Antibody Fv changes against a HIT domain-containing protein

Target, a HIT domain-containing protein (its residues carry no chain label): MAETIFSKIIKREIPSTIRFEDEDFIVINDIYPKAPVHVLIIPKKAYESLEAVDLNDDIFYAKLLKKARQVAKELGISDNYKIFMNIGKDVQDIQHLHLHLMGGWKNKEQKSLFSE

Starting Fv (heavy and light chains each numbered sequentially): VH: EVQLVESGAEVKKPGASVKVSCKASGYTFTKSPIHWVRQAPGQRLEWMGWINPAFGNTKYSQKFQDRVTITRDTSASTAYMELSSLRSEDTAIYYCARPSDDHYDSSSYLLLVAFEYWGQGTLVTVSS VL: QSALTQPASVSGSPGQSITISCTGTSSDSGPLYFVSWFQQHPGKAPKLMLYDVSKRPSGVSSRFSGSKSGNTASLTISGLQAEDEADYYCSSLDFSLRTVFGGGTKLTVL

A model of the two together, with the target as the first chain:
């Protein structure tokens, strides 16, 4: 897989605001947040998308979702948060798997002010 | 139809401030950033910064960060750019711009470069 | 922080193809992510011609195409027409993910 902007962030060649990092994942602020809390959970092993992950790699799928839940707790948004990813060349701007995690809205009215 | 309509031309003295407005219509104002880009006569385009109207957060060019303030009024669907401590080299056309309706996820990086919609430009002249 | 280098001018005859380059330097220009191209006629606001290197907004002619190799992005205009005479700017992100513009290229149609 070709080097991506997220690959360079993992290598610290491009600055970012890193919220958490472990052996498997780096978690950074979204550069243009669409929620009061908006982070990207990025596997250090580079996949183009979810479709590139071996369907039988049960550990990867489990680690990704567990990381999302852990990050939501660490950021204080466990009460209400949204996770999603876009999959495919027509919906991803960067062909490097990442999971959006958003939350921190005070109420439904504030949430409707954001696009997603 | 997306439209960005800017305030009228301004003439200012060195040391003053100017505040240019950009009224948006034809879309939900809070769902897209507004960028400010200027162009001095015969010169290149210069990016000044952006605002997310929903949250009010901003990012500024390093060149302008000490003198520029970008704000918005969501009830008026209007963004503002204020440049202080004006100098003669600040004479330029000031544009507001909005990216295309690209909702793709890649941290929305296309929102930072794909400026599909532009205001008509506001000439600010700084002279003594 | 980083400059993008474009030729000051290019020229071509009606019907020809021309290419305008946009080069980042390895130390100062940033990584040439998400390159866009803008056309600007005198007295007008810029018009987006290409984004994400090669994607065309709705309503932009297929005569405009884009590519990138290494630190150089290219705008190619085929079937050159008189109305293509304008200034052309590339844009990208610098190393701090701020927007930067190239210096501009004046295209003359002879």
């Amino acid at each position: 897989m070709a080097e991506t902007i997220f690959s360079k962030i993992i290598k610290r060649e491009i600055p970012s605001t890193i919220r958490f990092e472990d052996e498997d994942f780096i978690v950074i602020n979204d550069i243009y947040p669409k929620a009061p809390v908006h982070v990207l959970i990025i596997p250090k092993k580079a996949y183009e998308s979810l479709e590139a992950v071996d369907l039988n790699d049960d550990i990867f799928y489990a680690k990704l979702l567990k990381k999302a839940r852990q990050v939501a707790k660490e950021l204080g948004i466990s009460d209400n948060y949204k996770i999603f990813m876009n999959i495919g060349k027509d919906v991803q701007d960067i062909q490097h798997l990442h999971l959006h995690l958003m939350g921190g809205w005070k109420n439904k009215e504030q949430k409707s002010l954001f696009s997603e | 139809e997306v439209q960005l309509v800017e305030s009228g031309a301004e003439v200012k003295k060195p040391g003053a401030s100017v505040k240019v407005s950009c009224k948006a219509s034809g879309y939900t104002f809070t769902k897209s950033p507004i960028h400010w880009v200027r162009q001095a006569p015969g010169q290149r385009l210069e990016w000044m910064g952006w605002i997310n109207p929903a949250f009010g957060n901003t990012k500024y060019s390093q060149k302008f960060q000490d003198r520029v303030t970008i704000t918005r009024d969501t009830s008026a669907s209007t963004a503002y750019m204020e440049l202080s401590s004006l100098r003669s080299e600040d004479t330029a056309i000031y544009y507001c711009a909005r990216p295309s309706d690209d909702h793709y996820d890649s941290s929305s990086y296309l929102l930072l470069v794909a400026f599909e919609y532009w205001g008509q430009g506001t000439l600010v002249t700084v002279s003594s | 922080q980083s400059a993008l280098t474009q030729p000051a001018s290019v020229s071509g005859s009606p019907g020809q193809s021309i290419t305008i380059s946009c080069t980042g330097t390895s130390s100062d220009s940033g990584p040439l992510y998400f390159v866009s191209w803008f056309q600007q006629h005198p007295g007008k606001a810029p018009k987006l011609m290409l984004y994400d290197v090669s994607k065309r907004p709705s309503g932009v002619s297929s005569r405009f195409s884009g590519s990138k190799s290494g630190n150089t992005a290219s705008l190619t205009i085929s079937g050159l027409q008189a109305e293509d005479e304008a200034d052309y700017y590339c844009s990208s992100l610098d190393f701090s993910l701020r927007t930067v513009f190239g210096g501009g290229t004046k295209l003359t149609v002879l």

All structures and binding outcomes here are computed predictions, not assay measurements.

1. Heavy Tyr104 contacts target Asp93, heavy Ser107 grazes Leu40 and its surroundings, and light Phe34 meets Ile94. Does changing heavy tyrosine 104 to phenylalanine, heavy serine 107 to alanine and light phenylalanine 34 to leucine make a better binder? Result: No, predicted binding is about the same, and the starting design remains the incumbent. Heavy Phe104 reaches Asp90 and Val91 and heavy Ala107 meets Leu40, perhaps offsetting lost packing against Ile94.

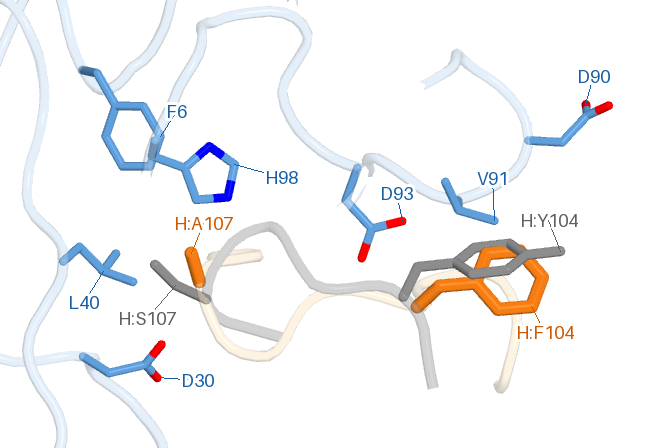
Heavy serine 107 to alanine and tyrosine 104 to phenylalanine, old side chains gray and new orange, with target residues including Leu40, Val91 and Asp93 blue. In every panel, a dashed line is a polar contact in that particular model; a bond that most other predictions lack is treated as absent in the text.

2. Heavy Pro33 rests against Tyr32, heavy Asp102 has no stable partner, and heavy Ser107 skims Leu40 and His100. Which way does binding move with heavy proline 33 to glycine, aspartate 102 to glycine and serine 107 to lysine? Result: Downward, in the prediction. The candidate cannot be placed reliably. The glycines may loosen their loops, or lysine may crowd the space serine occupies.

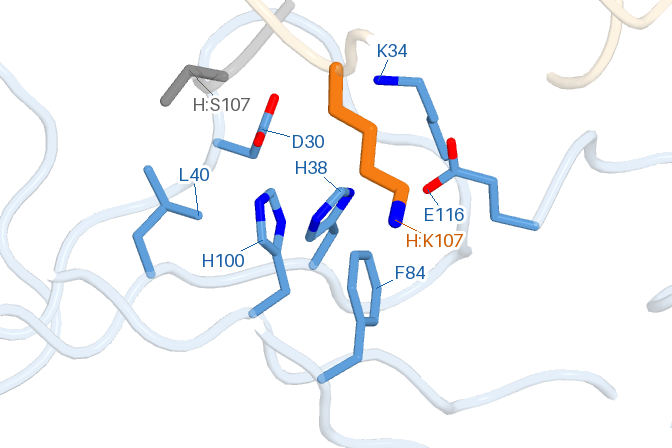
Heavy serine 107 to lysine, overlaid on the earlier pose, near target Asp30, Leu40 and His100.

3. Heavy Ala54 contacts Phe114, while light Phe95 brushes Glu13, Ile14 and Pro15. If we change heavy alanine 54 to phenylalanine and light phenylalanine 95 to leucine, do we lose affinity? Result: No, predicted affinity rises, and this becomes the incumbent. Heavy Phe54 meets Phe114 and light Leu95 settles against Ile14, although heavy Thr30 loses its hydrogen bond to Leu113. Better hydrophobic fit at either site could explain the gain.

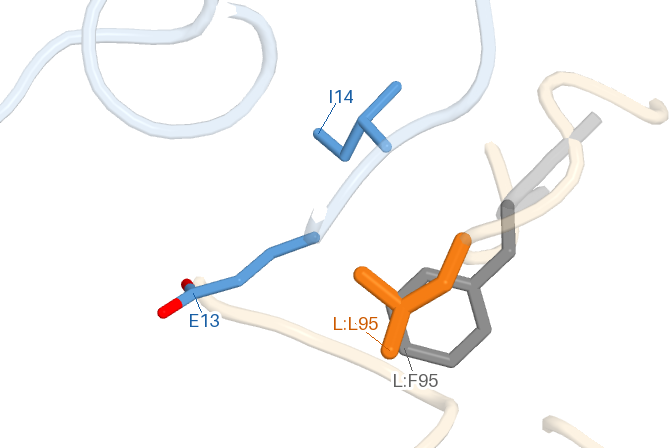
Light phenylalanine 95 to leucine beside target Glu13 and Ile14.

4. Heavy Thr30 now only grazes Tyr32, and heavy Tyr104 lacks a consistent contact. With heavy threonine 30 to phenylalanine and tyrosine 104 to lysine, is binding tighter or looser than the incumbent's? Result: Tighter, as modelled, and both changes carry forward. Heavy Phe30 lies against Leu113, heavy Lys104 skims Lys34 and Glu116, and heavy Ser106 hydrogen-bonds to Val91's backbone. Covering nonpolar Leu113 plausibly helps, though neither change is tested alone.

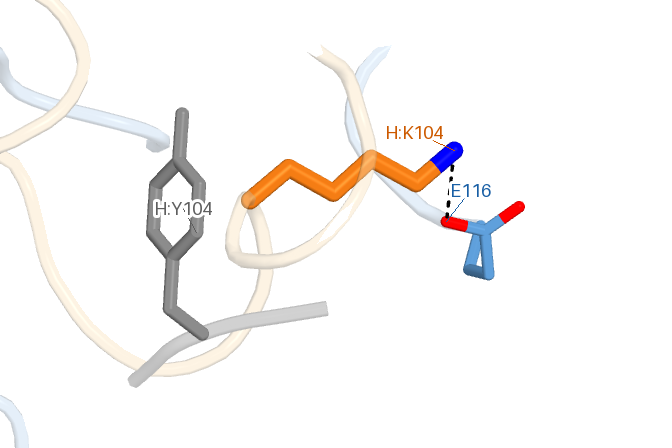
Heavy tyrosine 104 to lysine near target Glu116, with the old binder overlaid on the new pose.

5. Heavy Asp105 sits near the similarly charged Glu116, and heavy Tyr109 covers Ile5, Phe6, Ile31 and Ile94. With heavy aspartate 105 to serine and tyrosine 109 to phenylalanine, does binding match, exceed or fall short of the incumbent's? Result: It is predicted to roughly match, so the incumbent stays. Heavy Ser105 hydrogen-bonds to Asp93. Heavy Phe109 covers the same hydrophobic patch, suggesting the ring matters more than the hydroxyl.

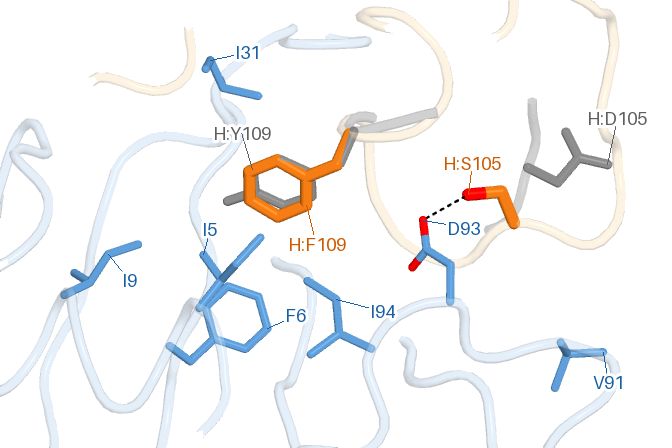
Heavy tyrosine 109 to phenylalanine and aspartate 105 to serine, with target Ile5, Phe6, Ile31 and Asp93.

6. Heavy Asn52 contacts Tyr32, and light Leu95 now just brushes Glu13 through Pro15. What is the effect of heavy asparagine 52 to arginine with light leucine 95 to glycine? Result: Strongly unfavourable for predicted binding. Heavy Arg52 keeps Tyr32 and bonds to Ile31's backbone, but heavy Trp50 loses Tyr32, and heavy Ser106 and Ser107 lose hydrogen bonds. The long arginine may displace its neighbours, while glycine may slacken the light loop.

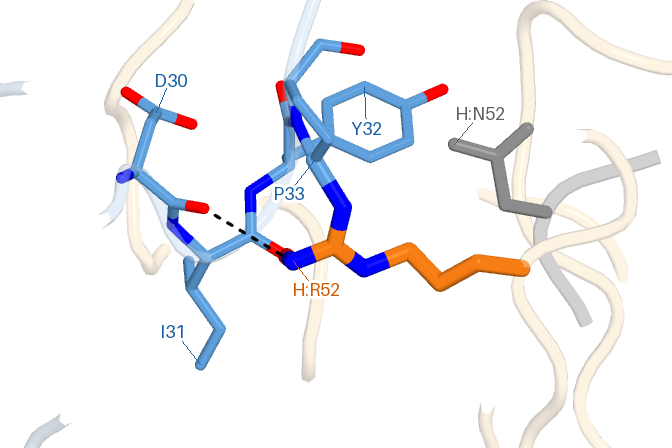
Heavy asparagine 52 to arginine beside target Ile31 and Tyr32.

7. Heavy Phe30 touches Leu113, and heavy Ser32 grazes Tyr32. Does changing heavy phenylalanine 30 to leucine and serine 32 to arginine improve the binder? Result: No, computed binding is little different, and neither change is kept. Heavy Leu30 still covers Leu113 and heavy Arg32 remains marginal, so either hydrophobic side chain seems adequate at heavy position 30.

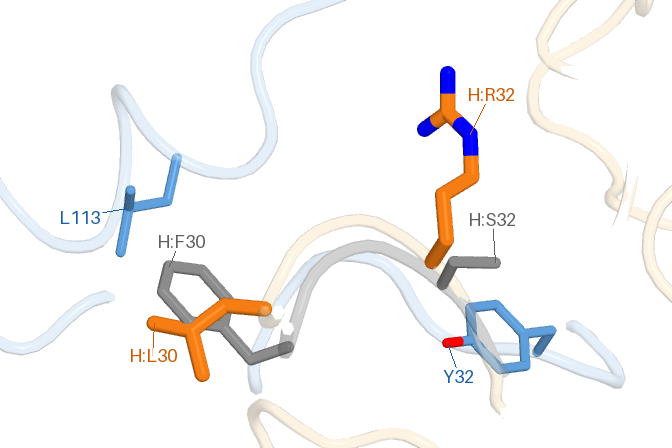
Heavy phenylalanine 30 to leucine and serine 32 to arginine, with target Tyr32 and Leu113.

8. Heavy Asn52 meets Tyr32, heavy Asp105 lies near Glu116, and light Tyr33 contacts Ile5 and Lys8. Which way does binding move with heavy asparagine 52 to tyrosine, heavy aspartate 105 to lysine and light tyrosine 33 to phenylalanine? Result: Upward, as predicted, giving a new incumbent. Heavy Tyr52 adds packing and a hydrogen bond with Pro33, light Phe33 adds Thr4, and heavy Lys105 makes only glancing contacts. Broader packing and relief of charge repulsion may contribute, though removing that aspartate brings no gain in candidate 5.

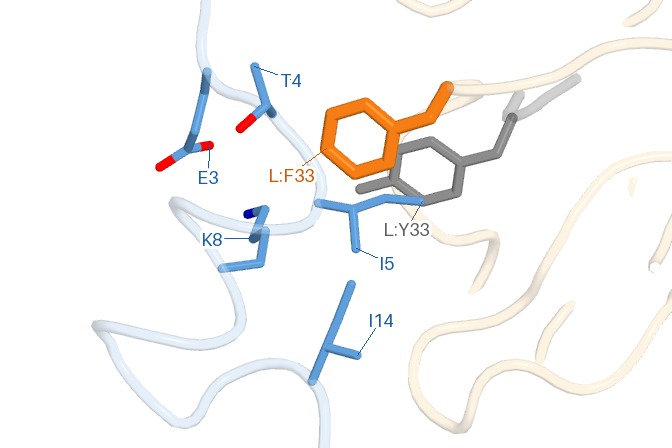
Light tyrosine 33 to phenylalanine beside target Thr4, Ile5 and Lys8.

9. Heavy Ser108, in CDR-H3, hydrogen-bonds to Asp30 and contacts Ile31 and Tyr32; light Pro31 meets Lys8. If we change heavy serine 108 to methionine and light proline 31 to isoleucine, do we lose affinity? Result: Yes, predicted affinity falls. Heavy Met108 touches Asp30 and Ile31 without the hydrogen bond, and light Ile31 finds no lasting partner. Either loss could be responsible.

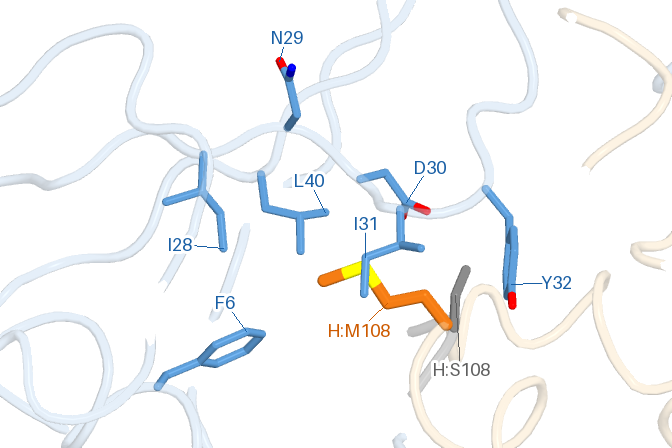
Heavy serine 108 to methionine beside target Asp30, Ile31 and Tyr32.

10. Heavy Lys104 skims Asp90 and Val91, while heavy Ser108 bonds to Asp30. With heavy lysine 104 to tyrosine and serine 108 to methionine, is binding tighter or looser? Result: Looser, as modelled. Heavy Tyr104 only grazes Asn86, heavy Met108 contacts Asp30, Ile31 and Leu40, and heavy Ser106 loses bonds to Asp93, His98 and His100. Methionine's bulk may disturb the loop's polar network.

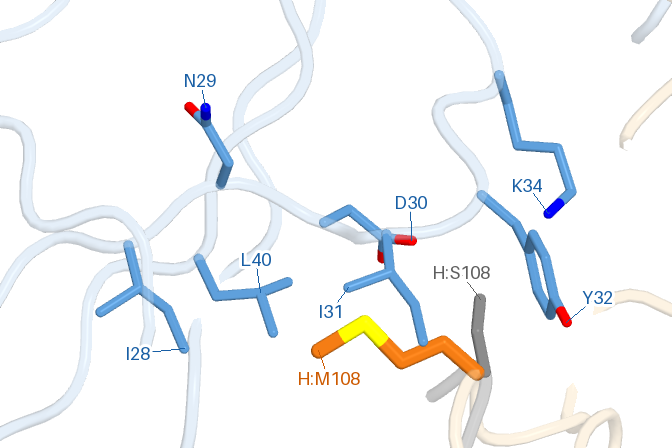
Heavy serine 108 to methionine near target Asp30, Ile31 and Leu40.

11. Heavy Tyr52 engages Tyr32 and Pro33; light Gly30 has no regular contact. With heavy tyrosine 52 to asparagine and light glycine 30 to alanine, does binding match, exceed or fall short of the incumbent's? Result: Predicted binding roughly matches, and the incumbent stays. Heavy Asn52 keeps only Tyr32, and light Ala30 stays unengaged. New hydrogen bonds from heavy Lys31, Ser32 and Ser108 may compensate for losing Pro33.

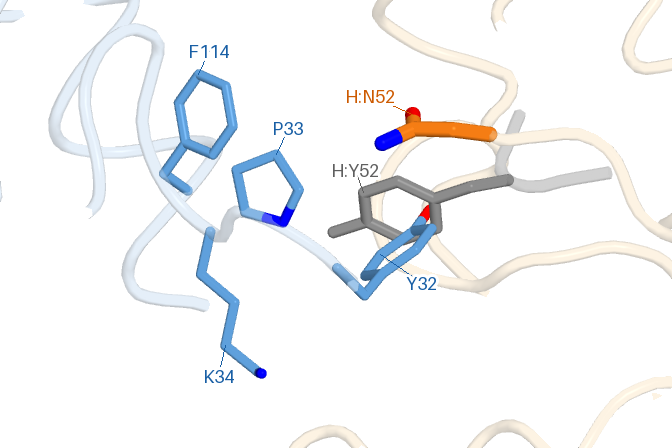
Heavy tyrosine 52 to asparagine beside target Tyr32 and Pro33.

12. Heavy Lys104 brushes Asp90 and Val91, and heavy Lys105 skims Asn86, Val91 and Asp93. What is the effect of heavy lysine 104 to tyrosine with lysine 105 to methionine? Result: Favourable. Predicted binding improves, and both are kept. Heavy Tyr104 meets Val91, and heavy Met105 nestles against Lys34, Phe84 and Met102. Both backbones hydrogen-bond to Asn86, and methionine's also to His100, while heavy Ser106 gives up some contacts. A flexible nonpolar side chain probably suits the strand residues Phe84 and Met102, though the changes may cooperate.

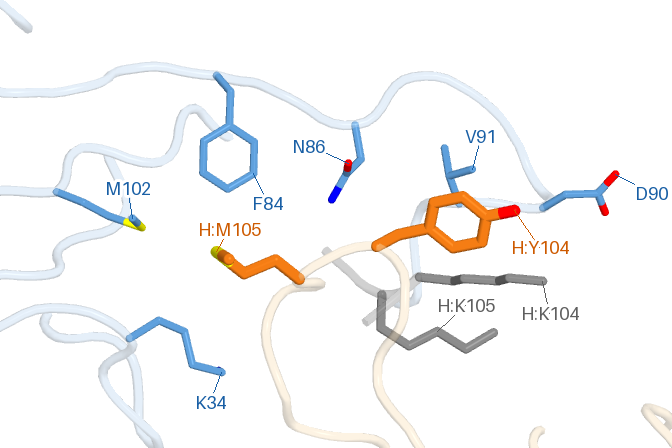
Heavy lysine 105 to methionine and lysine 104 to tyrosine near target Phe84, Asn86 and Met102, with the old binder overlaid on the new pose.

13. Heavy Tyr52 covers Tyr32 and Pro33, heavy Ser107 bonds to Asp93, and light Phe34 contacts Ile5, Asp93 and Ile94. Does changing heavy tyrosine 52 to asparagine, heavy serine 107 to aspartate and light phenylalanine 34 to tryptophan make a better binder? Result: No, it is predicted to be worse. Heavy Asn52 loses packing with Pro33. Heavy Asp107 and light Trp34 add hydrogen bonds, but the new carboxylate sits beside Asp93, where repulsion may outweigh them.

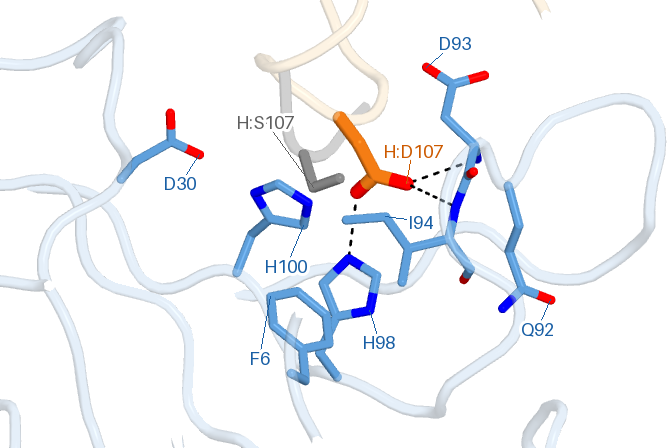
Heavy serine 107 to aspartate beside target Asp93, Ile94 and His98.

14. Heavy Leu111 touches Tyr32, and light Gly30 remains unengaged. If we change heavy leucine 111 to alanine and light glycine 30 to alanine, do we lose affinity? Result: No, expected affinity is about the same, and the incumbent stands. Heavy Ala111 still reaches Tyr32, suggesting leucine's length is dispensable, while light Ala30 finds no partner.

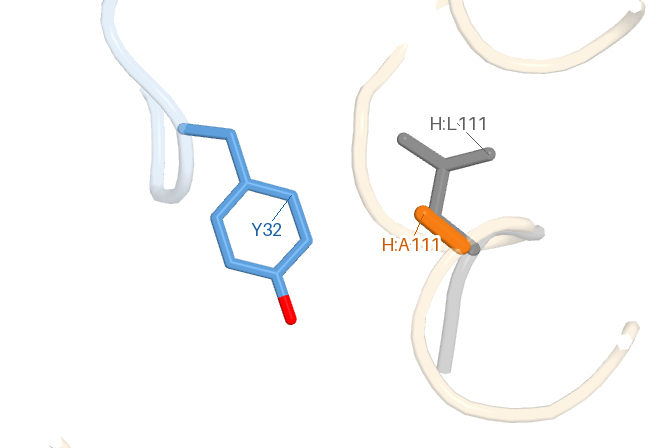
Heavy leucine 111 to alanine beside target Tyr32.

15. Heavy Ser108 now bonds to Asp30, Lys34 and, through its backbone, Asp93; light Leu95 contacts Lys8 and Ile14. With heavy serine 108 to methionine and light leucine 95 to phenylalanine, is binding tighter or looser? Result: Looser, in the prediction. Heavy Met108 touches Asp30 and Ile31 but forfeits those bonds, and light Phe95 keeps only Ile14. Every candidate carrying this methionine fares worse, which implicates it without isolating it.

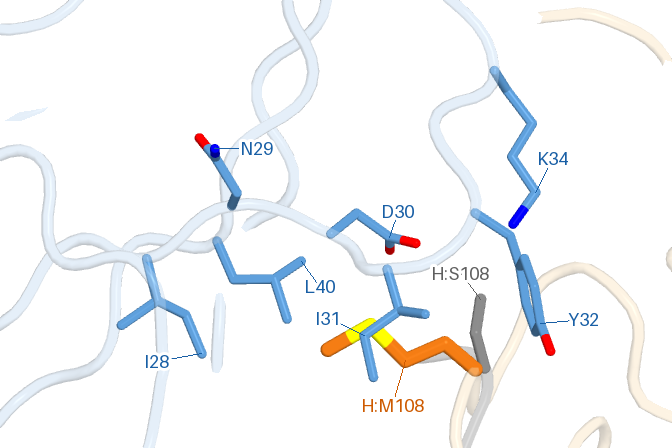
Heavy serine 108 to methionine near target Asp30, Ile31 and Lys34.

16. Heavy Ser108 holds the same bonds, heavy Leu112 meets Ile31, and light Phe34 contacts Ile5, Asp93 and Ile94. With heavy serine 108 to tyrosine, heavy leucine 112 to phenylalanine and light phenylalanine 34 to leucine, does binding match, exceed or fall short of the incumbent's? Result: Predicted binding falls far short. No dependable binding geometry emerges, so contacts cannot explain it, though the new rings may crowd the target loop around Ile31.

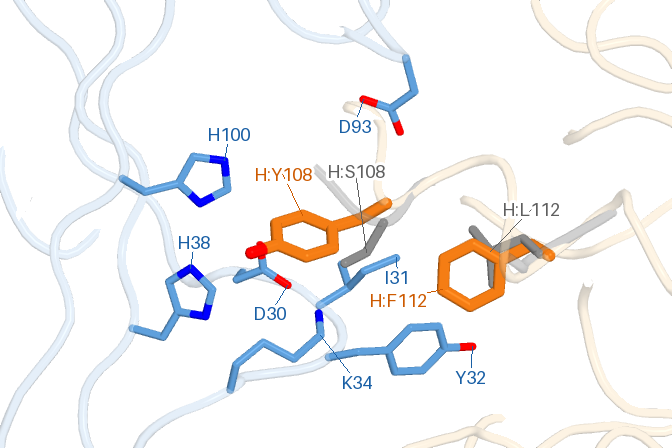
Heavy serine 108 to tyrosine and leucine 112 to phenylalanine, overlaid on the earlier pose, near target Asp30, Ile31 and Tyr32.

The best design is candidate 12, predicted to bind far better than the start: VH: EVQLVESGAEVKKPGASVKVSCKASGYTFFKSPIHWVRQAPGQRLEWMGWIYPFFGNTKYSQKFQDRVTITRDTSASTAYMELSSLRSEDTAIYYCARPSDDHYMSSSYLLLVAFEYWGQGTLVTVSS VL: QSALTQPASVSGSPGQSITISCTGTSSDSGPLFFVSWFQQHPGKAPKLMLYDVSKRPSGVSSRFSGSKSGNTASLTISGLQAEDEADYYCSSLDLSLRTVFGGGTKLTVL

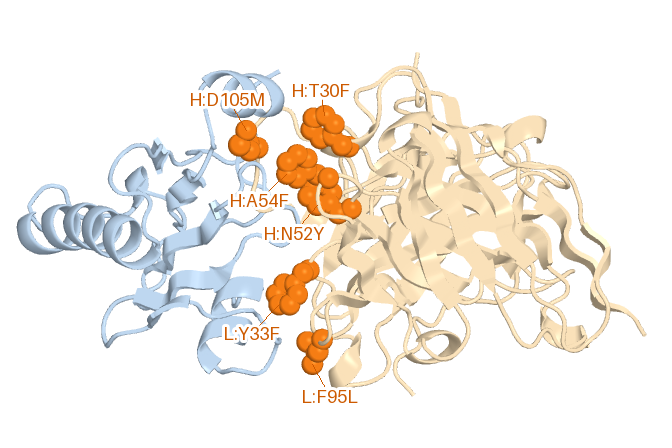
The final complex, target pale blue and binder pale orange, with side chains that differ from the start as orange spheres.

The predictions favour a CDR-H3 with small polar residues between hydrophobic anchors. Heavy Ser106, Ser107 and Ser108 hydrogen-bond to Asp93, the last also to Asp30 and Lys34. On either side, heavy Met105 lies against Phe84 and Met102, and an aromatic ring at heavy 109 covers Ile5, Phe6, Ile31 and Ile94.

Around this core, they favour nonpolar or aromatic side chains: heavy Phe30 and Phe54 against Leu113 and Phe114, heavy Pro33, Trp50 and Tyr52 around Tyr32, light Phe33 and Phe34 at Ile5, and light Leu95 at Ile14. Although the changes come in combination, the predictions argue against bulk at heavy 108, charge at heavy 107, arginine at heavy 52 and new glycines in the binding loops.